The target is a bacterial KaiB domain-containing protein.

Target sequence: MCKQYQLKLYVTGDTPRSQRAIANLYRICDQELPGQYQITVIDVTKSPQLAEAEHILVTPTLIKEFPNPVQRIVGDLSDTETVLWGLNIGISFKQD

Starting minibinder: PEIKYKRDGNRVIFTVDGLTFPLKREKGEINAYLIYPEDVEISAEKLYYYKDIVYEKFLKIINQ

Predicted starting complex, target first:
């Protein structure tokens, strides 16, 4: 239960774009972090003060809040390797 | 600030002002992401300014 990946995904409205981003994130996490993640989906139209407090400028925005370092990814989350690399999740890639 | 990049196969990774823009072309489509740490300040103006520049640079790189 401890040291799970804590992920927040900010989306705008209940749209096909939002649904794809959500589906992509769960797919990646089920494949790469089975049983080791917690995802919270936040719709900025329903929680505008929260989106403002987090400085969400565009959606979809994915934030890995735990473990450190905290990283943010903007994009549709379709490319598994880019998402894992950008969040430094699970698989070590050679980085320069 | 200078925009630096590194090509990794069909992906080009641009960095500027603590922002990382991985761009990749697959099957005729260009996928663009923005990755940045919590402590980097970003504004809509900065984001769109750099997004346009890295997109143009990407097209030049992959069309050579």
């Amino acid at each position: 239960m401890c040291k799970q990946y804590q992920l927040k995904l900010y989306v705008t409205g209940d749209t096909p774009r939002s649904q794809r981003a959500i589906a992509n994130l769960y797919r990646i996490c089920d494949q790469e972090l089975p049983g080791q993640y917690q995802i919270t989906v936040i719709d900025v139209t329903k929680s505008p003060q929260l989106a403002e407090a987090e400085h969400i400028l565009v959606t979809p925005t994915l934030i890995k809040e735990f473990p450190n370092p905290v990283q943010r990814i903007v994009g549709d989350l379709s490319d598994t390797e880019t998402v894992l690399w950008g969040l430094n999740i699970g698989i070590s890639f050679k980085q320069d | 600030p200078e925009i630096k990049y590194k090509r990794d196969g069909n992906r080009v990774i641009f960095t500027v002002d603590g922002l990382t823009f991985p761009l990749k072309r697959e099957k005729g489509e260009i996928n663009a992401y923005l990755i940045y740490p919590e402590d980097v300040e970003i504004s809509a103006e900065k984001l769109y300014y750099y997004k346009d520049i890295v997109y143009e640079k990407f097209l030049k790189i992959i069309n050579q």

Every structure and every effect on binding below is a computed prediction, plausible but not measured.

What does E38P do in a loop of the binder? The calculation is indifferent to it, so the starting sequence remains the working design. Proline still rests against target V70, but gives up the backbone hydrogen bond to it and the salt bridge to target R72. It also removes a negative charge near target E54, which may offset those losses.

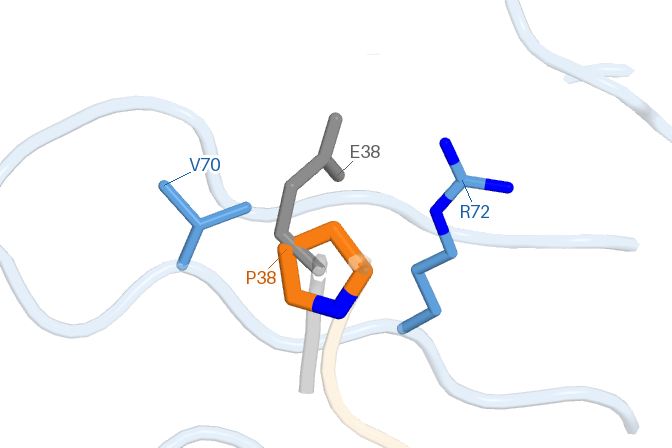
E38P beside target V70 and R72, with the old side chain in gray, the new one in orange and target residues in blue. The close-ups each come from a single predicted structure, whose polar contacts are dashed; a bond that most other predictions lack is treated as absent in the text.

How does A32S/Y33G fare on the binder's fourth strand? It is strongly disfavored by the calculation, and no reliable bound arrangement emerges. Binder A32 only grazes target V74 and G75, but Y33 lies against target I73, G75, L77, D79 and T82, and hydrogen bonds to D76 and the backbone of S78 and D79. Glycine removes that side chain and may loosen the strand, though the serine could share the blame.

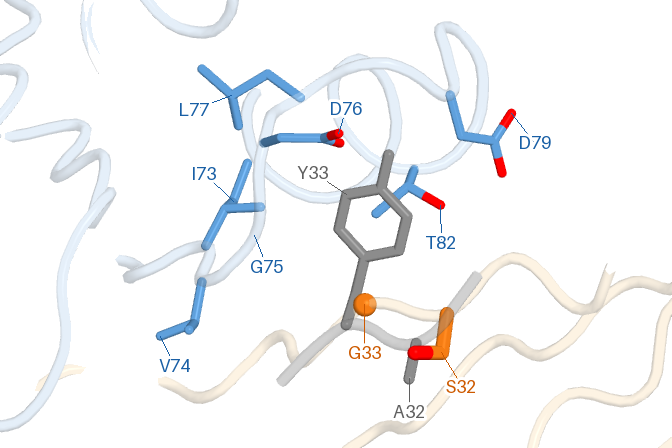
A32S/Y33G near target I73 through L77, D79 and T82.

Does K6I, on the binder's first strand, make a difference? The modelled interaction hardly changes, and the substitution is left behind. Neither lysine nor isoleucine keeps a steady contact with the target here. Elsewhere, binder P22 loses its contact with target W85, at no apparent net cost.

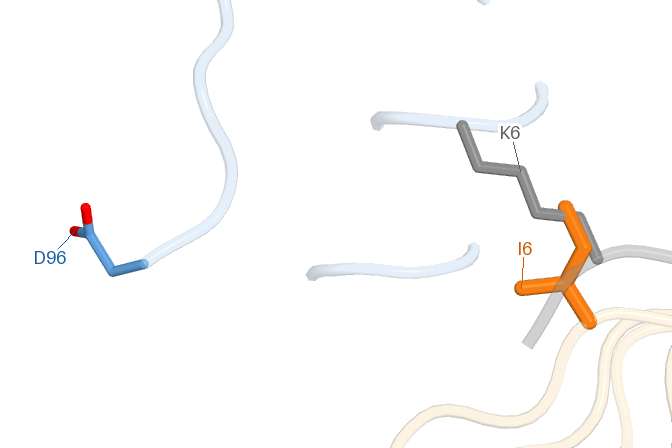
K6I shown with target D96.

What about Y33R/E38Q? The modelled interaction gets much weaker, and the candidate cannot be placed with confidence. Arginine puts a long, charged side chain where the binder's tyrosine ring met target I73 and L77, while glutamine removes the charge that paired with target R72. Either change could hurt, and this candidate cannot separate them.

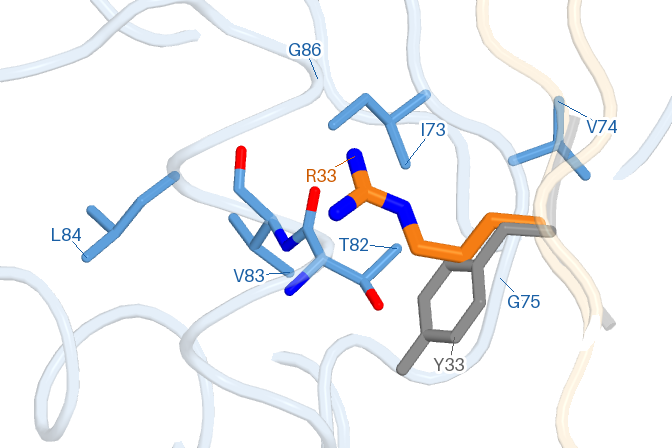
Y33R laid onto the working design's pose, near target I73, V74, G75 and T82.

What happens with Y36E, farther along the fourth strand? The calculation heavily disfavors it, leaving the binder's position uncertain. Binder Y36 pairs its backbone with that of target R72 and also leans against that residue. Glutamate might seem a natural partner for arginine, but it lacks tyrosine's broad ring and is less at home in a strand, which may matter more than charge.

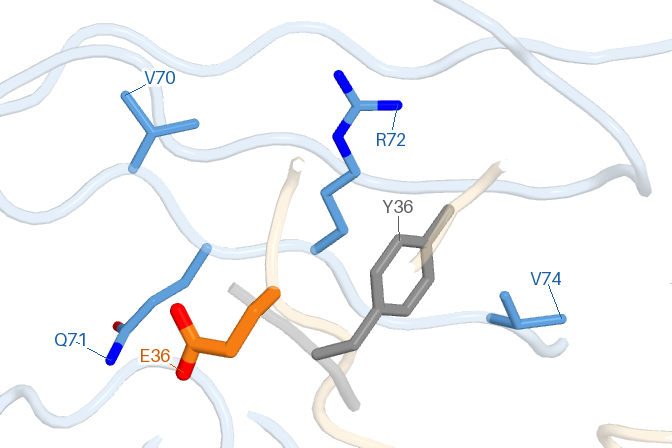
Y36E beside target V70, Q71, R72 and V74.

And the opposite charge, Y36R? Here too the modelled interaction gets far weaker, with no convincing complex. Arginine would bring a positive charge close to target R72. Since both charges fail at this binder position, the likelier common cause is the loss of tyrosine's packing and its support for the paired strand.

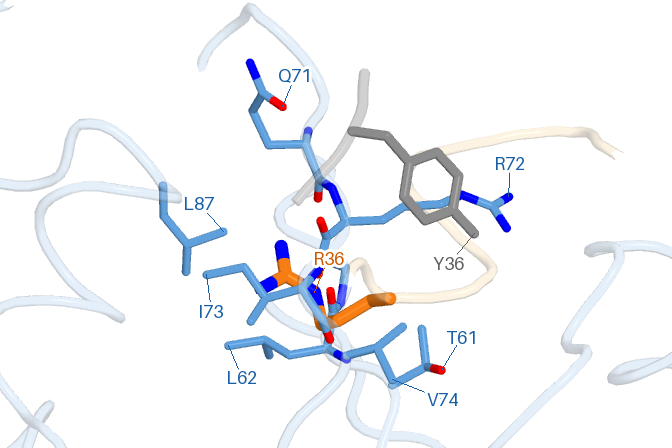
Y36R laid onto the working design's pose, near target T61 through I63 and Q71 through V74.

Where does A32V/Y33F lead? It is sharply disfavored by the calculation, which finds no dependable placement for it. Phenylalanine keeps the ring of binder Y33 but lacks the hydroxyl that can hydrogen bond to the target loop around D76. Valine adds bulk near target V74 and G75. Lost polar contacts, crowding or both could be responsible.

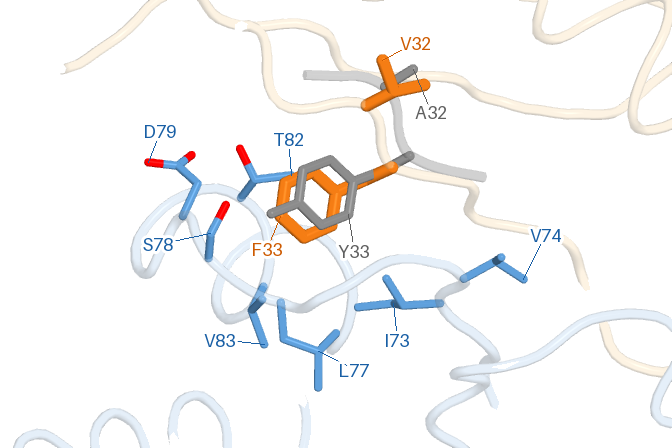
A32V/Y33F with target I73, V74, L77, S78, D79 and T82.

What comes of K24L on the binder's third strand? The modelled interaction gets stronger, and this candidate becomes the working design. Lysine formed a salt bridge with target D79, whereas leucine simply sits against it, and binder R11 gains a contact with target E81. Salt bridges on a surface often contribute little because water competes for both charges, so a less flexible, nonpolar side chain may be the better fit.

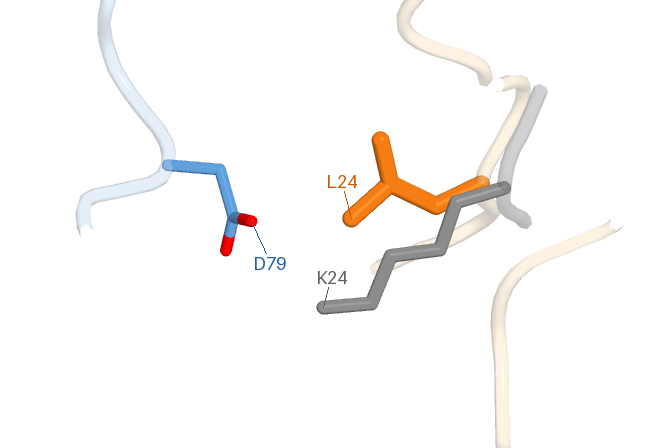
K24L next to target D79.

With leucine in place, how does T20S/Y33T do? It is favored by the calculation, and both substitutions join the working design. Binder S20 touches target W85, as threonine did. T33 keeps the contact with target T82 but sheds tyrosine's other packing and its hydrogen bonds.

Nearby, binder N31 gains a hydrogen bond to target S78, binder E26 no longer sits close to the like charge of target D79, and binder R11 loses its contact with target E81. The new bond, reduced repulsion and threonine's liking for strands may outweigh the losses, but neither substitution can be credited alone.

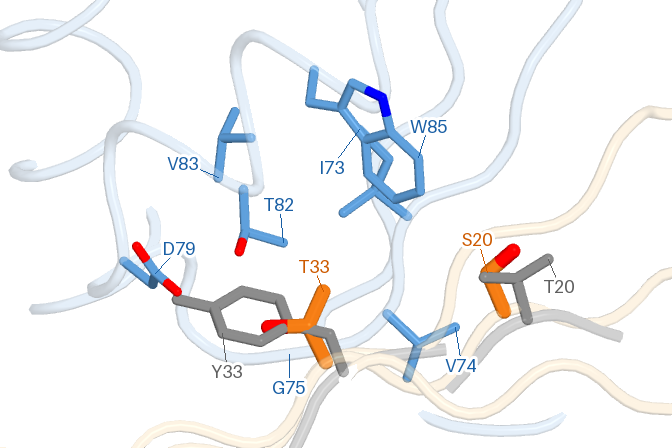
T20S/Y33T with target I73 through G75, D79, T82 and W85.

What is the effect of E38D/S43T, both at binder loop positions? The modelled interaction strengthens, so the pair is carried forward. Aspartate retains the packing and backbone hydrogen bond with target V70 and the salt bridge with target R72, but its charge is no longer close to target E54. That relief is a plausible explanation, although T43, which just brushes target L57 as serine did, may also contribute.

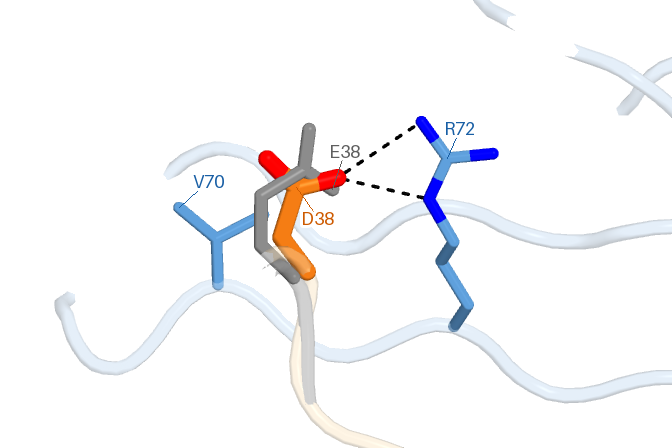
E38D beside target V70 and R72.

How does the binder respond to D8E/R11E on its first and second strands? The calculation strongly disfavors the pair and cannot settle on a complex. In the working design, binder R11 now forms salt bridges with target D79 and E81 and a hydrogen bond with T82, while binder D8 only skims target F93. Glutamate at position 11 would face those acidic residues with a like charge, making repulsion a reasonable suspect, though it is not tested alone.

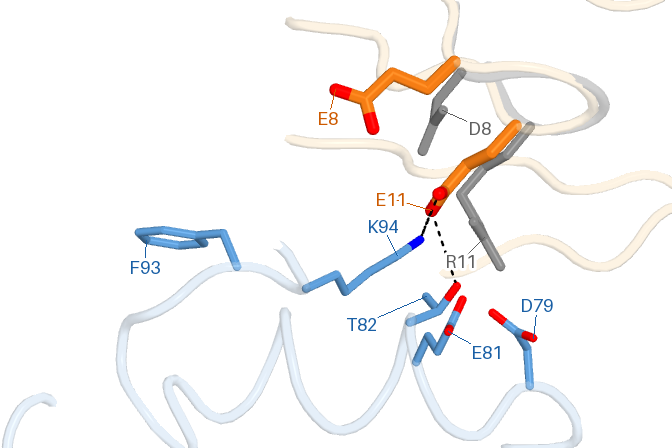
D8E/R11E with target D79, E81, T82, F93 and K94.

What does P37N/D38W do where the fourth strand ends? The modelled interaction becomes much weaker, without a trustworthy bound structure. Binder P37 has only glancing contact with target V70 and Q71, but its rigidity may help shape this corner. Tryptophan removes the salt bridge to target R72 and adds considerable bulk. Since E38P tolerated losing that bridge, crowding or an altered backbone may be involved.

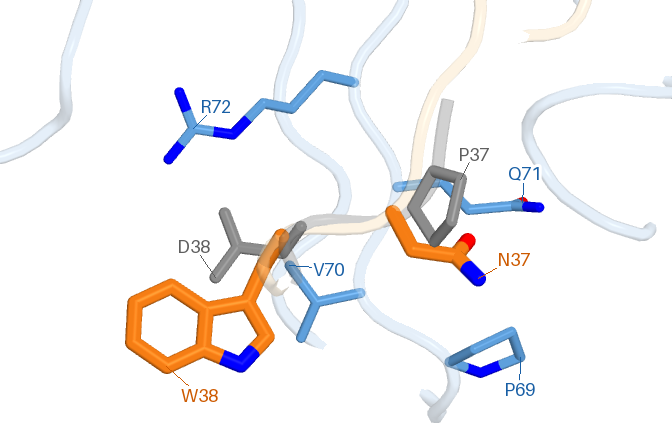
P37N/D38W alongside target P69 through R72.

Moving to the binder's helix, what about A44G/Y48L? This candidate is heavily disfavored by the calculation, and its position on the target is unresolved. Binder A44 lightly touches target L57, and Y48 rests on target V58. Glycine tends to destabilize helices and leucine has less reach than tyrosine, so either might undermine the cover over this hydrophobic target loop.

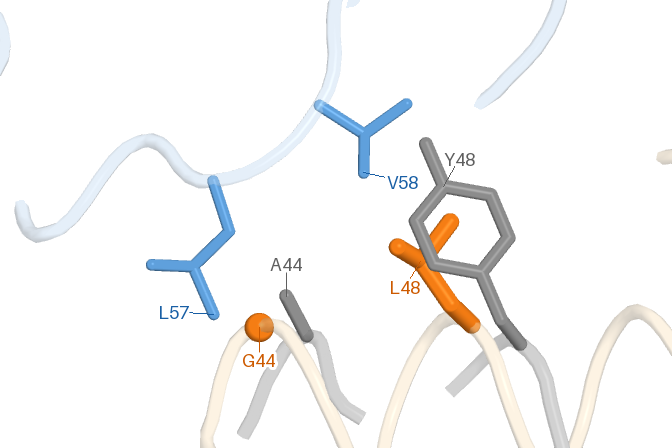
A44G/Y48L near target L57 and V58.

How does R11T/P22M compare with the working design? Its modelled interaction is far weaker, and it is set aside. Binder M22 keeps proline's contacts with target T82 and W85 and also reaches F93, but T11 loses all of arginine's salt bridges and hydrogen bonding. Binder L24 also leaves target D79, and binder E26 again sits near that like charge. The acidic patch seems poorly matched, although methionine may carry a cost of its own.

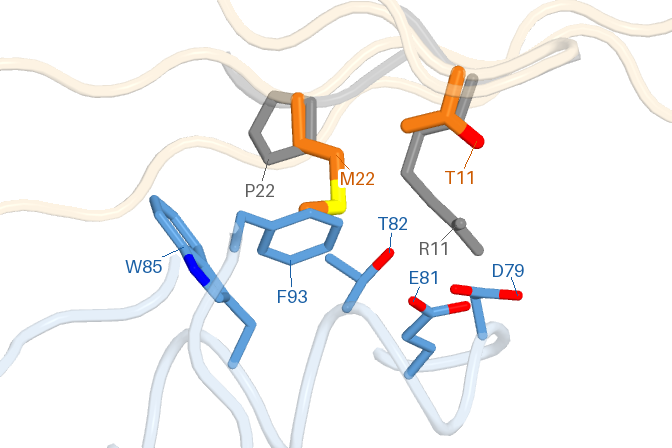
R11T/P22M with target D79, E81, T82, W85 and F93.

What does P22V do by itself? It is favored by the calculation and enters the working design. Valine meets the same target residues as proline, T82 and W85, so the contacts alone do not explain the gain. A β-branched residue with a free backbone NH may make the binder's third strand more regular.

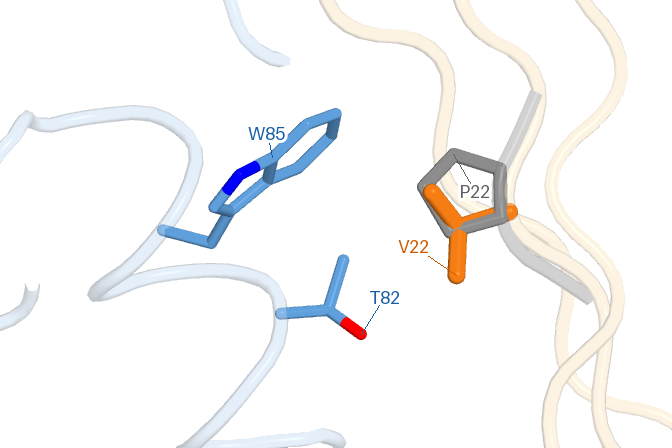
P22V beside target T82 and W85.

Does L34V/D39T shift the balance? The modelled interaction stays about level, and the working design is unchanged. Binder V34 preserves both the packing and the backbone hydrogen bond that leucine made with target V74. Position 39, in a binder loop, has no lasting target contact as either aspartate or threonine.

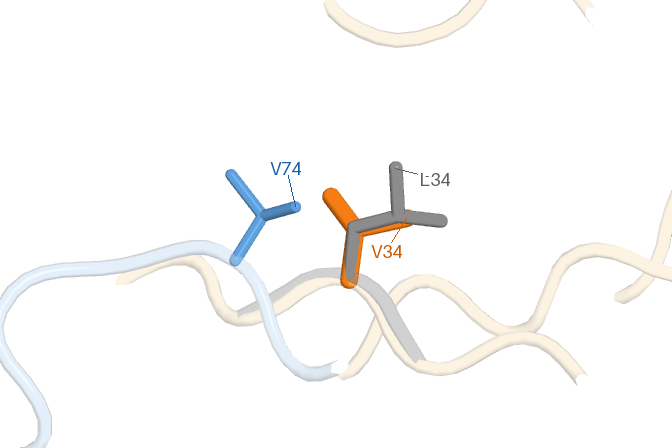
L34V next to target V74.

What if the pairing is K6R/L34V? The calculation shows no real preference, so neither substitution is kept. Valine again maintains the contacts with target V74. Binder R6 adds a hydrogen bond to the backbone of target K94, but a bond so near the end of the chain, which may be mobile, could be worth little.

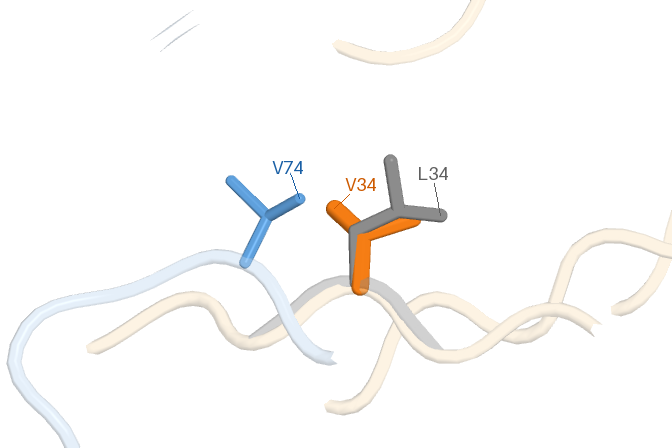
L34V from the K6R/L34V candidate, with target V74.

What follows from V22P/I35R? The modelled interaction gets far weaker, and no credible bound arrangement remains. Binder I35 nestles against target I73, W85 and G86, a largely nonpolar site where arginine's charge would probably be hard to accommodate. Proline at position 22 undoes an earlier gain, but the same binder with P22 and I35 did form a predicted complex, which points to I35R for its disappearance.

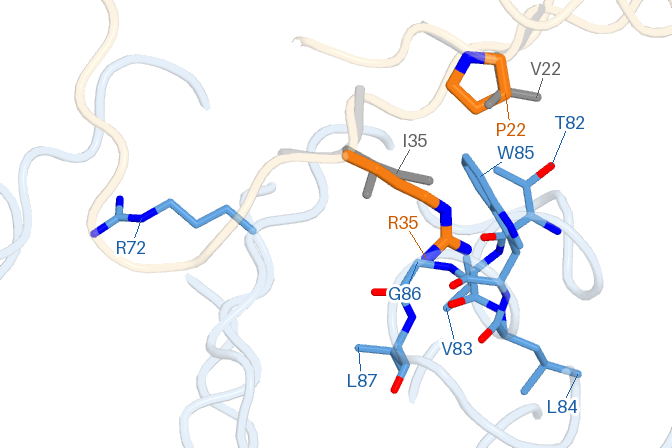
V22P/I35R laid onto the working design's pose, near target R72 and T82 through L87.

The best design overall is the one reached with P22V, carrying T20S/P22V/K24L/Y33T/E38D/S43T. The calculation favors it over the start by a wide margin and predicts its interface with confidence.

Final sequence: PEIKYKRDGNRVIFTVDGLSFVLLREKGEINATLIYPDDVEITAEKLYYYKDIVYEKFLKIINQ

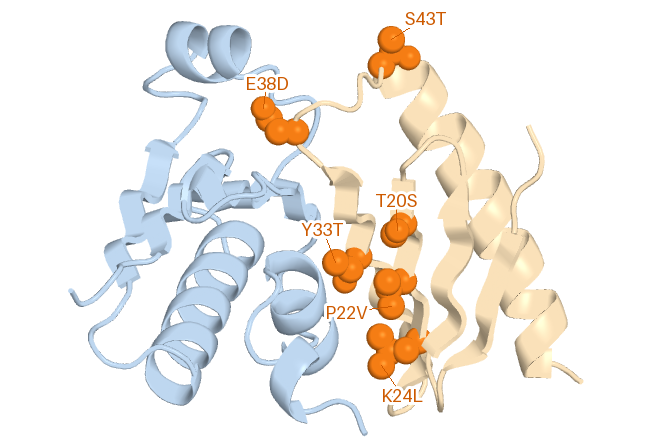
The whole final complex, with the target in pale blue, the binder in pale orange and the side chains that differ from the start as orange spheres.

So what does this target want from a binder? The predictions favor a strand laid alongside the target's own, with binder L34, Y36 and D38 making backbone hydrogen bonds to target V74, R72 and V70. Leucine and valine serve about equally at binder position 34. Position 35 suits a hydrophobic side chain facing target I73, W85 and G86, and position 36 prefers tyrosine to either charged residue tried. At position 38, a short acidic side chain reaches target R72 while staying clear of target E54.

Around target T82 and W85, the favored design uses compact side chains: binder S20, V22 and T33. A large ring at position 33 is therefore dispensable, at least in that setting. The target's acidic D79 and E81 are met by binder R11, yet binder position 24 does better with leucine than with lysine, so positive charge is not rewarded everywhere near that patch. Binder N31 hydrogen bonds to target S78, and binder Y48 covers target V58.

The predictions argue most directly against arginine at binder position 35 and either charge at 36. They also disfavor candidates that replace R11, put glycine, arginine or phenylalanine at position 33, or carry P37N/D38W or A44G/Y48L, though those warnings come from paired substitutions whose individual costs remain unknown.